# Side-chain substitutions in a minibinder against a DUF551 protein

The target is a DUF551 domain-containing protein.

Target sequence: MIQVFNVKEKLPNVECGSYLAYAPLSFPKNSRWVVAEYYEDVKGFYDEAGENLMEDVTHWCELPKEPGATLKVELT

Starting binder sequence: LNVSEDEFNDKYNFAAHIIVRLLKYDWMKALSYDEKRQIIKEFFQNLFAGLLSDSDLEFMAEEALDAVEKKGMTARQLALASDELFEELVARNN

Co-folded model of the target and the binder:
Amino acid sequence: MIQVFNVKEKLPNVECGSYLAYAPLSFPKNSRWVVAEYYEDVKGFYDEAGENLMEDVTHWCELPKEPGATLKVELT
Amino acid sequence: LNVSEDEFNDKYNFAAHIIVRLLKYDWMKALSYDEKRQIIKEFFQNLFAGLLSDSDLEFMAEEALDAVEKKGMTARQLALASDELFEELVARNN
């Protein structure tokens, strides 16, 4: 189950990491979810290249990860 | 269609990142086409809860799986296809 968090309620609990971030003011409709790099020292998300602090991120979620991540998809 | 274009684009953009990463897992690569399509369909079913028909969800799963595996689309490329996909869904429901 993938849980989406509001940045005003919760931020990632890591020193740094890659996440899926929602930035509704910076991108057109079909591109508002982007991969972003979170850093605890600034409590914010940088763009994928790590060059610019994204100032309009409102939501984020975990990316599914290869080893050490469990993504359970229910089959019916 | 019970979903707006804006909502569809945002949800499909989200889904594109998840699907592309999911399909890179070794355990996913080991599955048959039909098994992978069913997993993707169930993901769309949860994401679009009650907004799209079963027939439309099946179509979307097939299109997304083919886009990634047959056409080699990245997550950004798949997300950008949402406008054309939405228009096709509207046409299917007229």
């Amino acid at each position: 189950m993938i849980q989406v968090f509001n940045v005003k309620e919760k931020l990632p609990n890591v020193e740094c990491g890659s996440y899926l971030a929602y930035a509704p003011l910076s991108f057109p409709k079909n591109s508002r979810w982007v991969v972003a790099e979170y850093y605890e020292d600034v409590k914010g998300f940088y763009d994928e290249a790590g060059e610019n602090l994204m100032e309009d991120v409102t939501h984020w979620c975990e990316l599914p990860k290869e080893p050490g991540a469990t993504l359970k998809v229910e089959l019916t | 269609l019970n979903v707006s274009e804006d909502e569809f684009n945002d949800k499909y953009n989200f889904a594109a990142h998840i699907i592309v990463r999911l399909l890179k897992y070794d355990w996913m690569k080991a599955l048959s086409y039909d098994e992978k399509r069913q997993i993707i369909k169930e993901f769309f079913q949860n994401l679009f809860a009650g907004l799209l028909s079963d027939s439309d969800l099946e179509f979307m799963a097939e299109e997304a799986l083919d886009a990634v595996e047959k056409k080699g689309m990245t997550a950004r490329q798949l997300a950008l296809a949402s406008d054309e996909l939405f228009e096709e869904l509207v046409a299917r429901n007229n």

All structures and effects on binding described here are computed predictions, not measurements.

## The end of helix 1 and the target's L63–P67 loop

The first mutant combines R21F, in binder helix 1, with Y25E, in the following loop. R21 rests against target L63 and P64, while Y25 lies along P64–E66 and hydrogen-bonds to the backbone of P64 and K65. The predicted effect is to improve binding over the starting design.

F21 extends to target K65, which E25 only grazes. Binder I18 gains target L20, and binder W27 now meets E66 and hydrogen-bonds to the K65 backbone, perhaps compensating for the lost tyrosine. Both substitutions are kept.

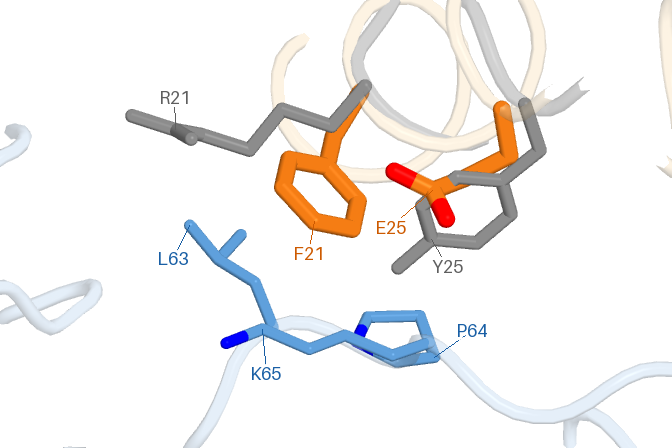
R21F and Y25E beside target L63, P64 and K65, with the old binder overlaid on the new pose (old side chains gray, new ones orange, target residues blue). Dashes in these pictures mark polar contacts in a single prediction; the text follows the consensus of the predictions, so the two can differ.

The next mutant pairs F21L with I39S in helix 3. F21 contacts target L63–K65, and I39 brushes L71. Introducing the pair leaves predicted affinity about unchanged, and neither is adopted. L21 retains L63 and P64, S39 makes no lasting contact, and binder D6 gains a salt bridge to target R32. An aromatic ring at position 21 appears dispensable.

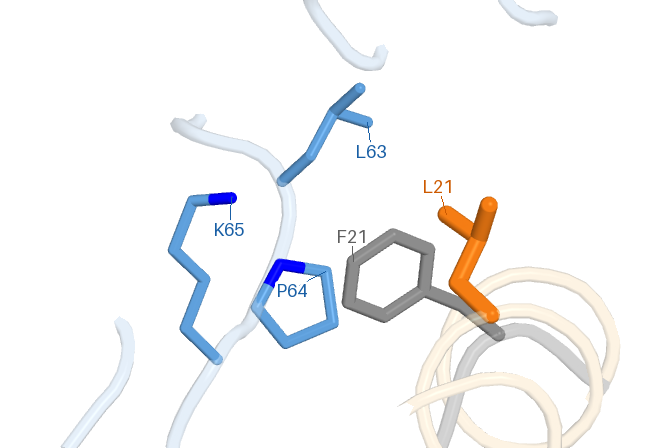
F21L beside target L63, P64 and K65.

W27S replaces the helix 2 tryptophan that bonds to target K65 and lies against E66 and P67, while N46V replaces a helix 3 residue touching target K72. This mutant is predicted to be looser than the best design so far and is set aside. V46 still reaches K72, but S27 keeps only P67. Serine is probably too short to span the loop as the indole does.

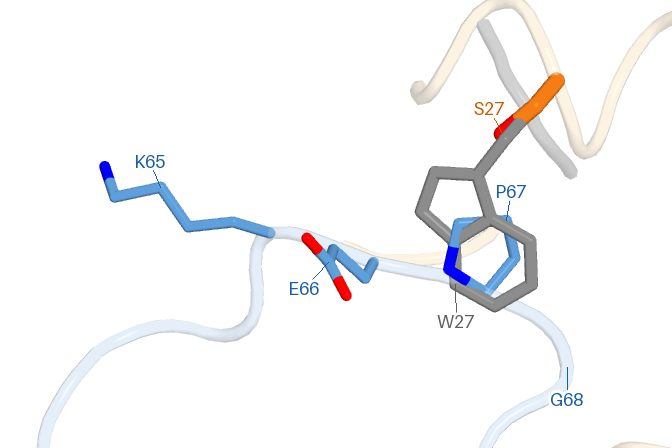
W27S beside target K65–G68.

D10H, E25K and W27Y come together. D10, in helix 1, hydrogen-bonds to target Y22, E25 grazes K65, and W27 holds K65–P67. Predicted affinity falls steeply, and the mutant is dropped. It cannot be placed reliably on the target, so no new contacts are available to explain the loss.

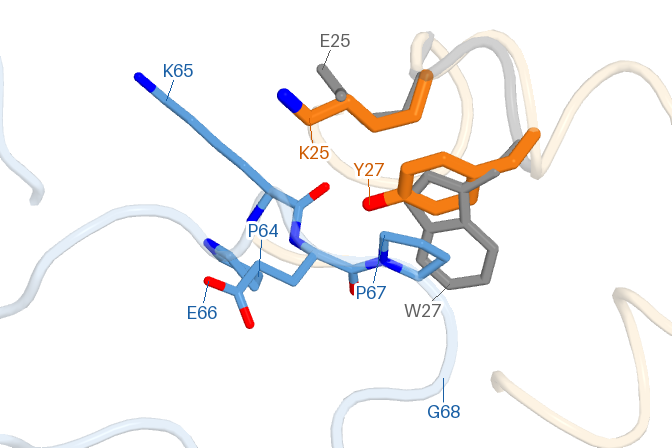
W27Y and E25K beside target P64–G68, with the mutant overlaid on the earlier design's pose.

## Helix 1 and the target's K29–W33 segment

N9H alters a helix 1 residue lying against target K29 and N30, and N46R alters the contact with target K72. With both present, the binder's hold is expected to loosen, so neither is kept. H9 has the same partners, and R46 adds target L71 as binder L22 loses it. A positive arginine beside K72 may be unfavorable, although its effect is not isolated.

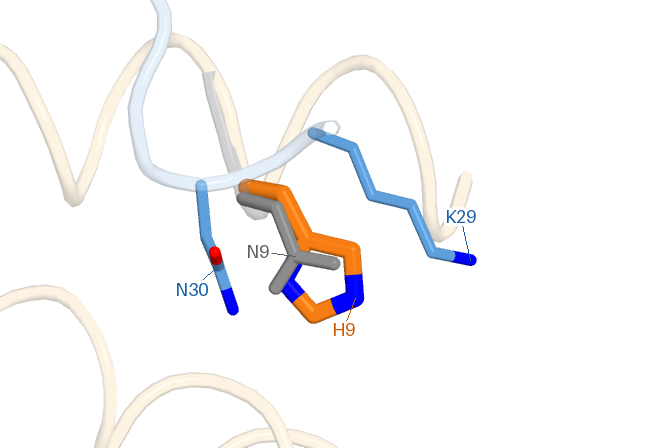
N9H beside target K29 and N30.

H17M is paired with D83H in helix 5. H17 touches target L20 and W33 and hydrogen-bonds to the W33 backbone; D83 forms a salt bridge with target K29. The modelled effect is to reduce binding greatly, and the pair is discarded. M17 touches L20 and V34 without the hydrogen bond, the salt bridge disappears, and binder W27 loses its bond to K65. These polar losses plausibly add up.

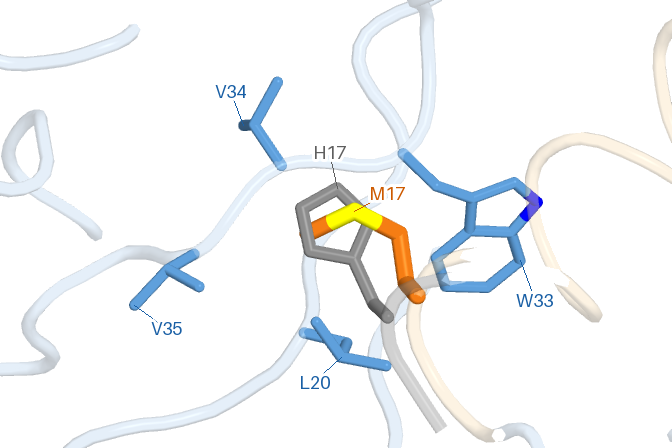
H17M among target L20, W33, V34 and V35.

Consider N13H with L47W. N13 hydrogen-bonds to the backbone of target S31, R32 and W33, and L47, in helix 3, touches V73. Introducing both sharply decreases predicted affinity, so neither is retained. No dependable binding arrangement emerges. Histidine may be unable to reproduce the amide's bonds, or tryptophan may crowd V73.

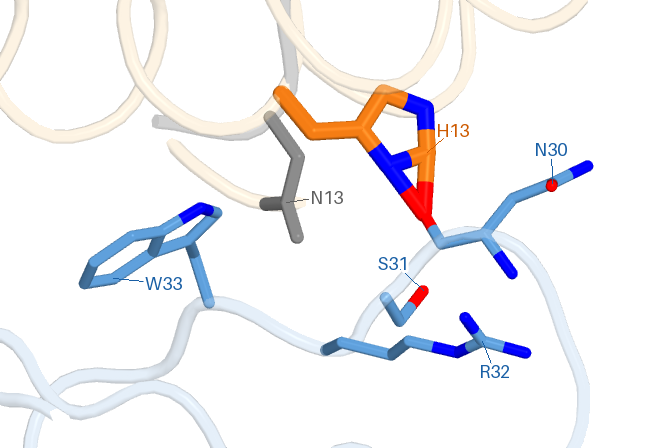
N13H beside target N30–W33.

Another mutant carries N9F, L22V and F43Q. L22 contacts target P64 and L71, F43 in helix 3 also meets L71, and N9 lies against K29 and N30. The prediction flags it as probably looser than the best design so far, which stands. F9 and Q43 keep their partners, but V22 disengages, possibly because valine is too short. The hydrogen bonds from binder N13 to target S31 and from W27 to K65 also disappear.

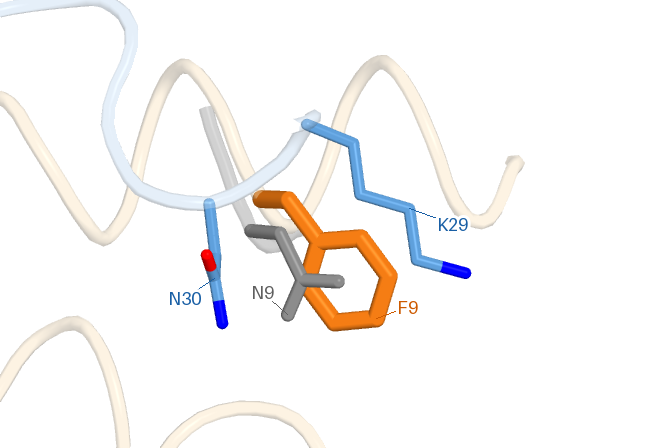
N9F beside target K29 and N30.

H17N revisits the histidine against target L20 and W33, alongside V90K at a helix 5 site with no lasting target contact. Predicted affinity rises relative to the best design so far, and both are carried forward. N17 keeps L20 and the W33 backbone bond, while K90 stays off the interface. Unlike methionine, a compact amide preserves that bond, though no new contact explains the gain.

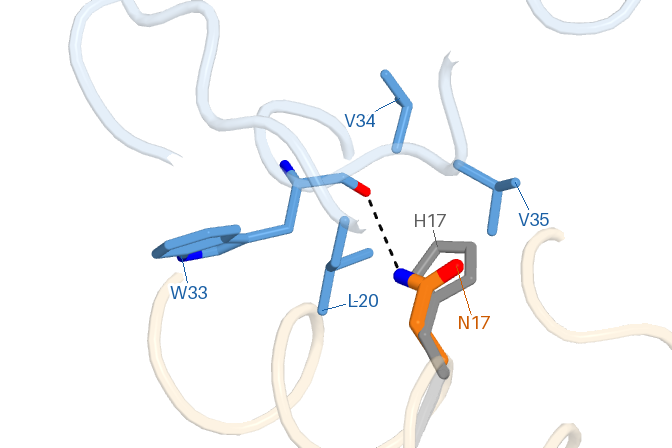
H17N among target L20, W33, V34 and V35.

E63K reverses a helix 4 charge outside the interface, and A79L enlarges a helix 5 residue that skims target N30. With both present, the modelled hold loosens greatly, and they are left behind. K63 remains unengaged and L79 only skims N30 and S31, yet binder N9, D10 and N13 lose contacts with target K29, Y22 and S31, respectively. The larger leucine may nudge this region out of register.

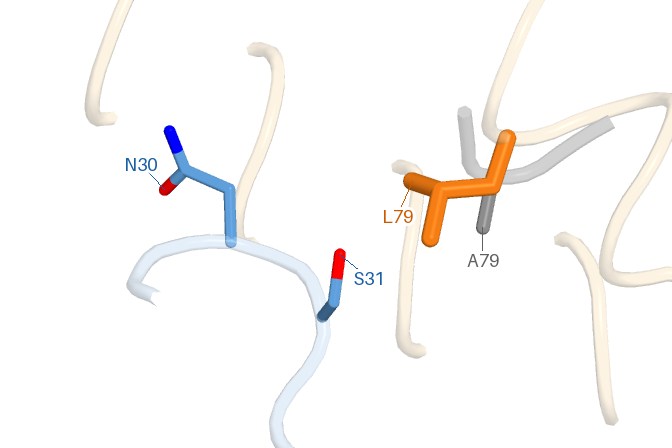
A79L beside target N30 and S31.

## The target's L63–V73 stretch and the K29–N30 edge

N9L and F21A act at opposite ends of helix 1, where N9 meets target K29 and N30 and F21 meets L63–K65. Their predicted effect is to improve binding, and both join the best design so far. L9 keeps its partners, A21 retains L63 and P64, and binder E25 settles against K65. Leucine may suit the hydrocarbon stem of K29, but either substitution could be responsible.

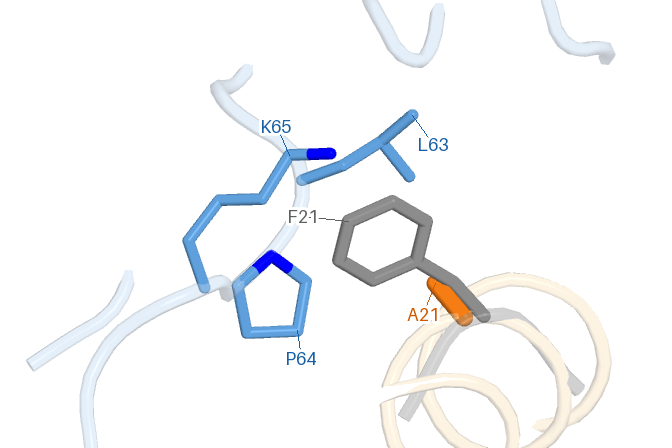
F21A beside target L63, P64 and K65.

Next come E25K, N46A and A79S. E25 rests on target K65, N46 now only brushes L71 and K72, and A79 skims N30. Introducing the three strongly decreases computed affinity, and none is kept. A46 and S79 remain marginal, while K25 gains a bond to the target P64 backbone. Repulsion from K65 could outweigh that bond, as could losses elsewhere, including binder N13's bond to target S31.

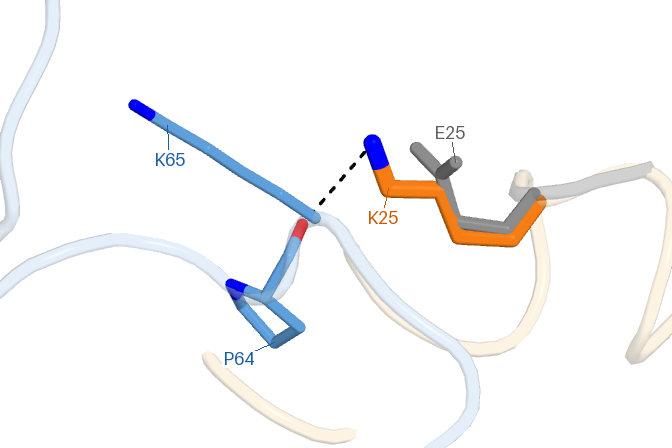
E25K beside target P64 and K65.

W27F and F43L change the aromatic residues against target K65–P67 and L71, respectively. This mutant is predicted to be looser than the best design so far and is not adopted. F27 still covers K65–P67 but lacks the indole NH needed to donate a hydrogen bond, and L43 makes only glancing contact with L71 and V73. Either loss could matter.

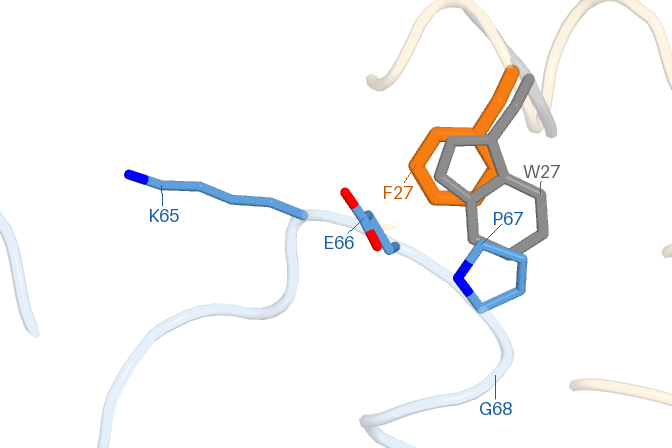
W27F beside target K65–G68.

A21P is combined with N46M. A21 sits against target L63 and P64, and N46 brushes L71 and K72. Predicted affinity falls far below that of the best design so far, and both are dropped. The modelled complex is too uncertain to assign contacts. Proline, which lacks a backbone NH, may distort helix 1, although methionine could also contribute.

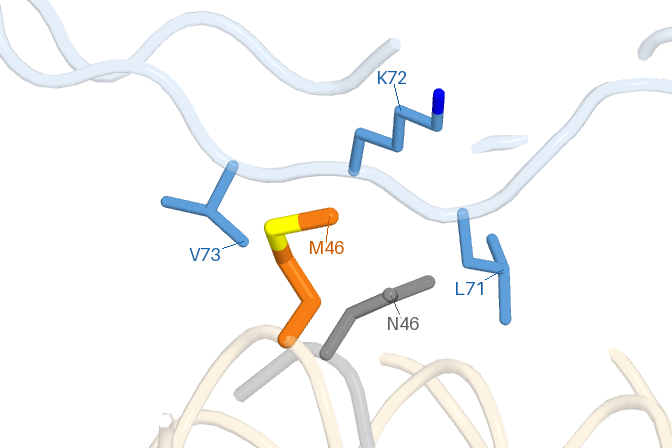
N46M beside target L71, K72 and V73.

A21V changes the same alanine beside target L63 and P64, together with M28F in helix 2 and A81S in helix 5, neither site being in regular target contact. With these present, the hold is expected to tighten, and all three are kept.

V21 touches L63 and K65, while F28 and S81 stay off the interface. Binder W27 extends to target G68, and binder N46 gains a hydrogen bond to the V73 backbone. A subtle repositioning may be responsible, but no single substitution can be credited.

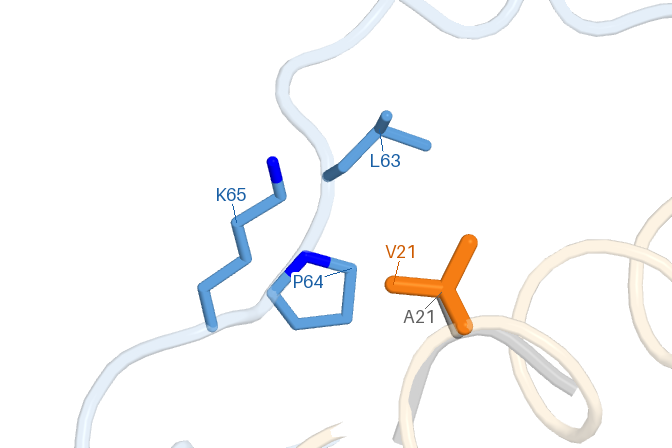
A21V beside target L63, P64 and K65.

V21F restores phenylalanine where valine touches target L63 and K65, and F43I alters the contact with target L71. The predicted effect is to reduce binding greatly, so the pair is discarded. F21 adds P64 and I43 retains L71, but binder L22 loses L71, and E25 and W27 lose their contacts with K65. Since F21 is tolerated in earlier designs, the cause may be I43 or the changed surroundings.

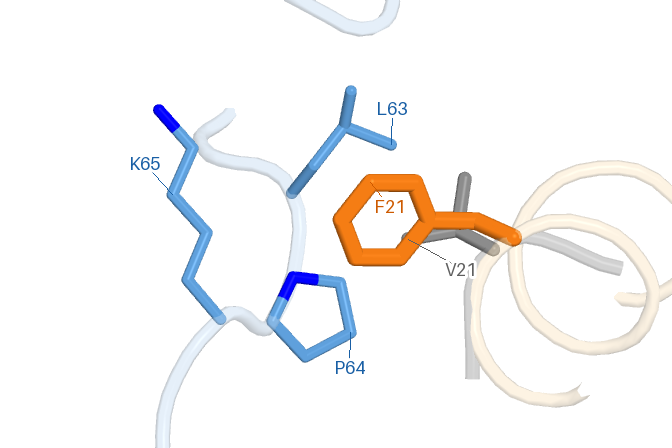
V21F beside target L63, P64 and K65.

L9T is paired with W27F. L9 contacts target K29 and N30, and W27 bonds to K65 while covering E66–G68. Introducing both markedly decreases predicted affinity, and neither is retained. T9 keeps only N30, and F27 has no lasting contact. Weakening both ends of the interface probably outweighs a new salt bridge from binder E5 to target K29.

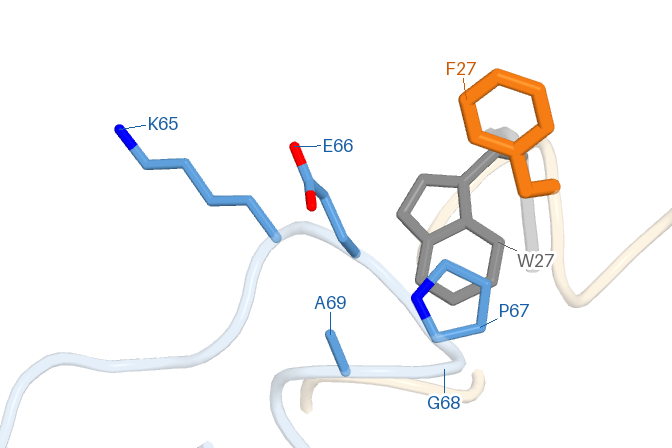
W27F beside target K65–A69.

## The interface as a whole

The best design overall carries N9L, H17N, R21V, Y25E, M28F, A81S and V90K, and is predicted to bind far better than the starting design, with a confidently modelled interface.

Final binder sequence: LNVSEDEFLDKYNFAANIIVVLLKEDWFKALSYDEKRQIIKEFFQNLFAGLLSDSDLEFMAEEALDAVEKKGMTARQLALSSDELFEELKARNN

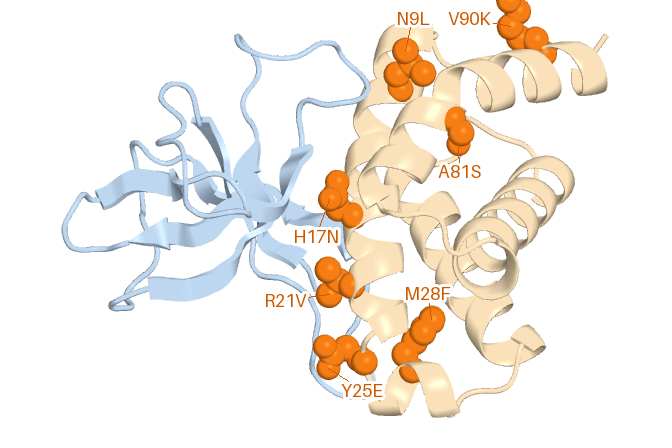
The final complex, with the target pale blue, the binder pale orange and side chains that differ from the start as orange spheres.

The predictions favor a binder that hydrogen-bonds to the target's exposed backbone: asparagine at 13 for S31–W33, at 17 for W33 and at 46 for V73, and tryptophan at 27 for K65. Binder D10 adds a bond to target Y22. Nonpolar side chains complete the fit, with binder F14 and I18 against target L20, and L22 and F43 against L71. Leucine at 9, a modest nonpolar residue at 21 and glutamate at 25 are also favored.

Because the substitutions come in groups, individual cautions are inferences. The predictions argue against replacing binder N13, W27 or F43, losing the hydrogen bond at 17, putting proline at 21, or placing positive charges at 25 and 46, next to the target's lysines.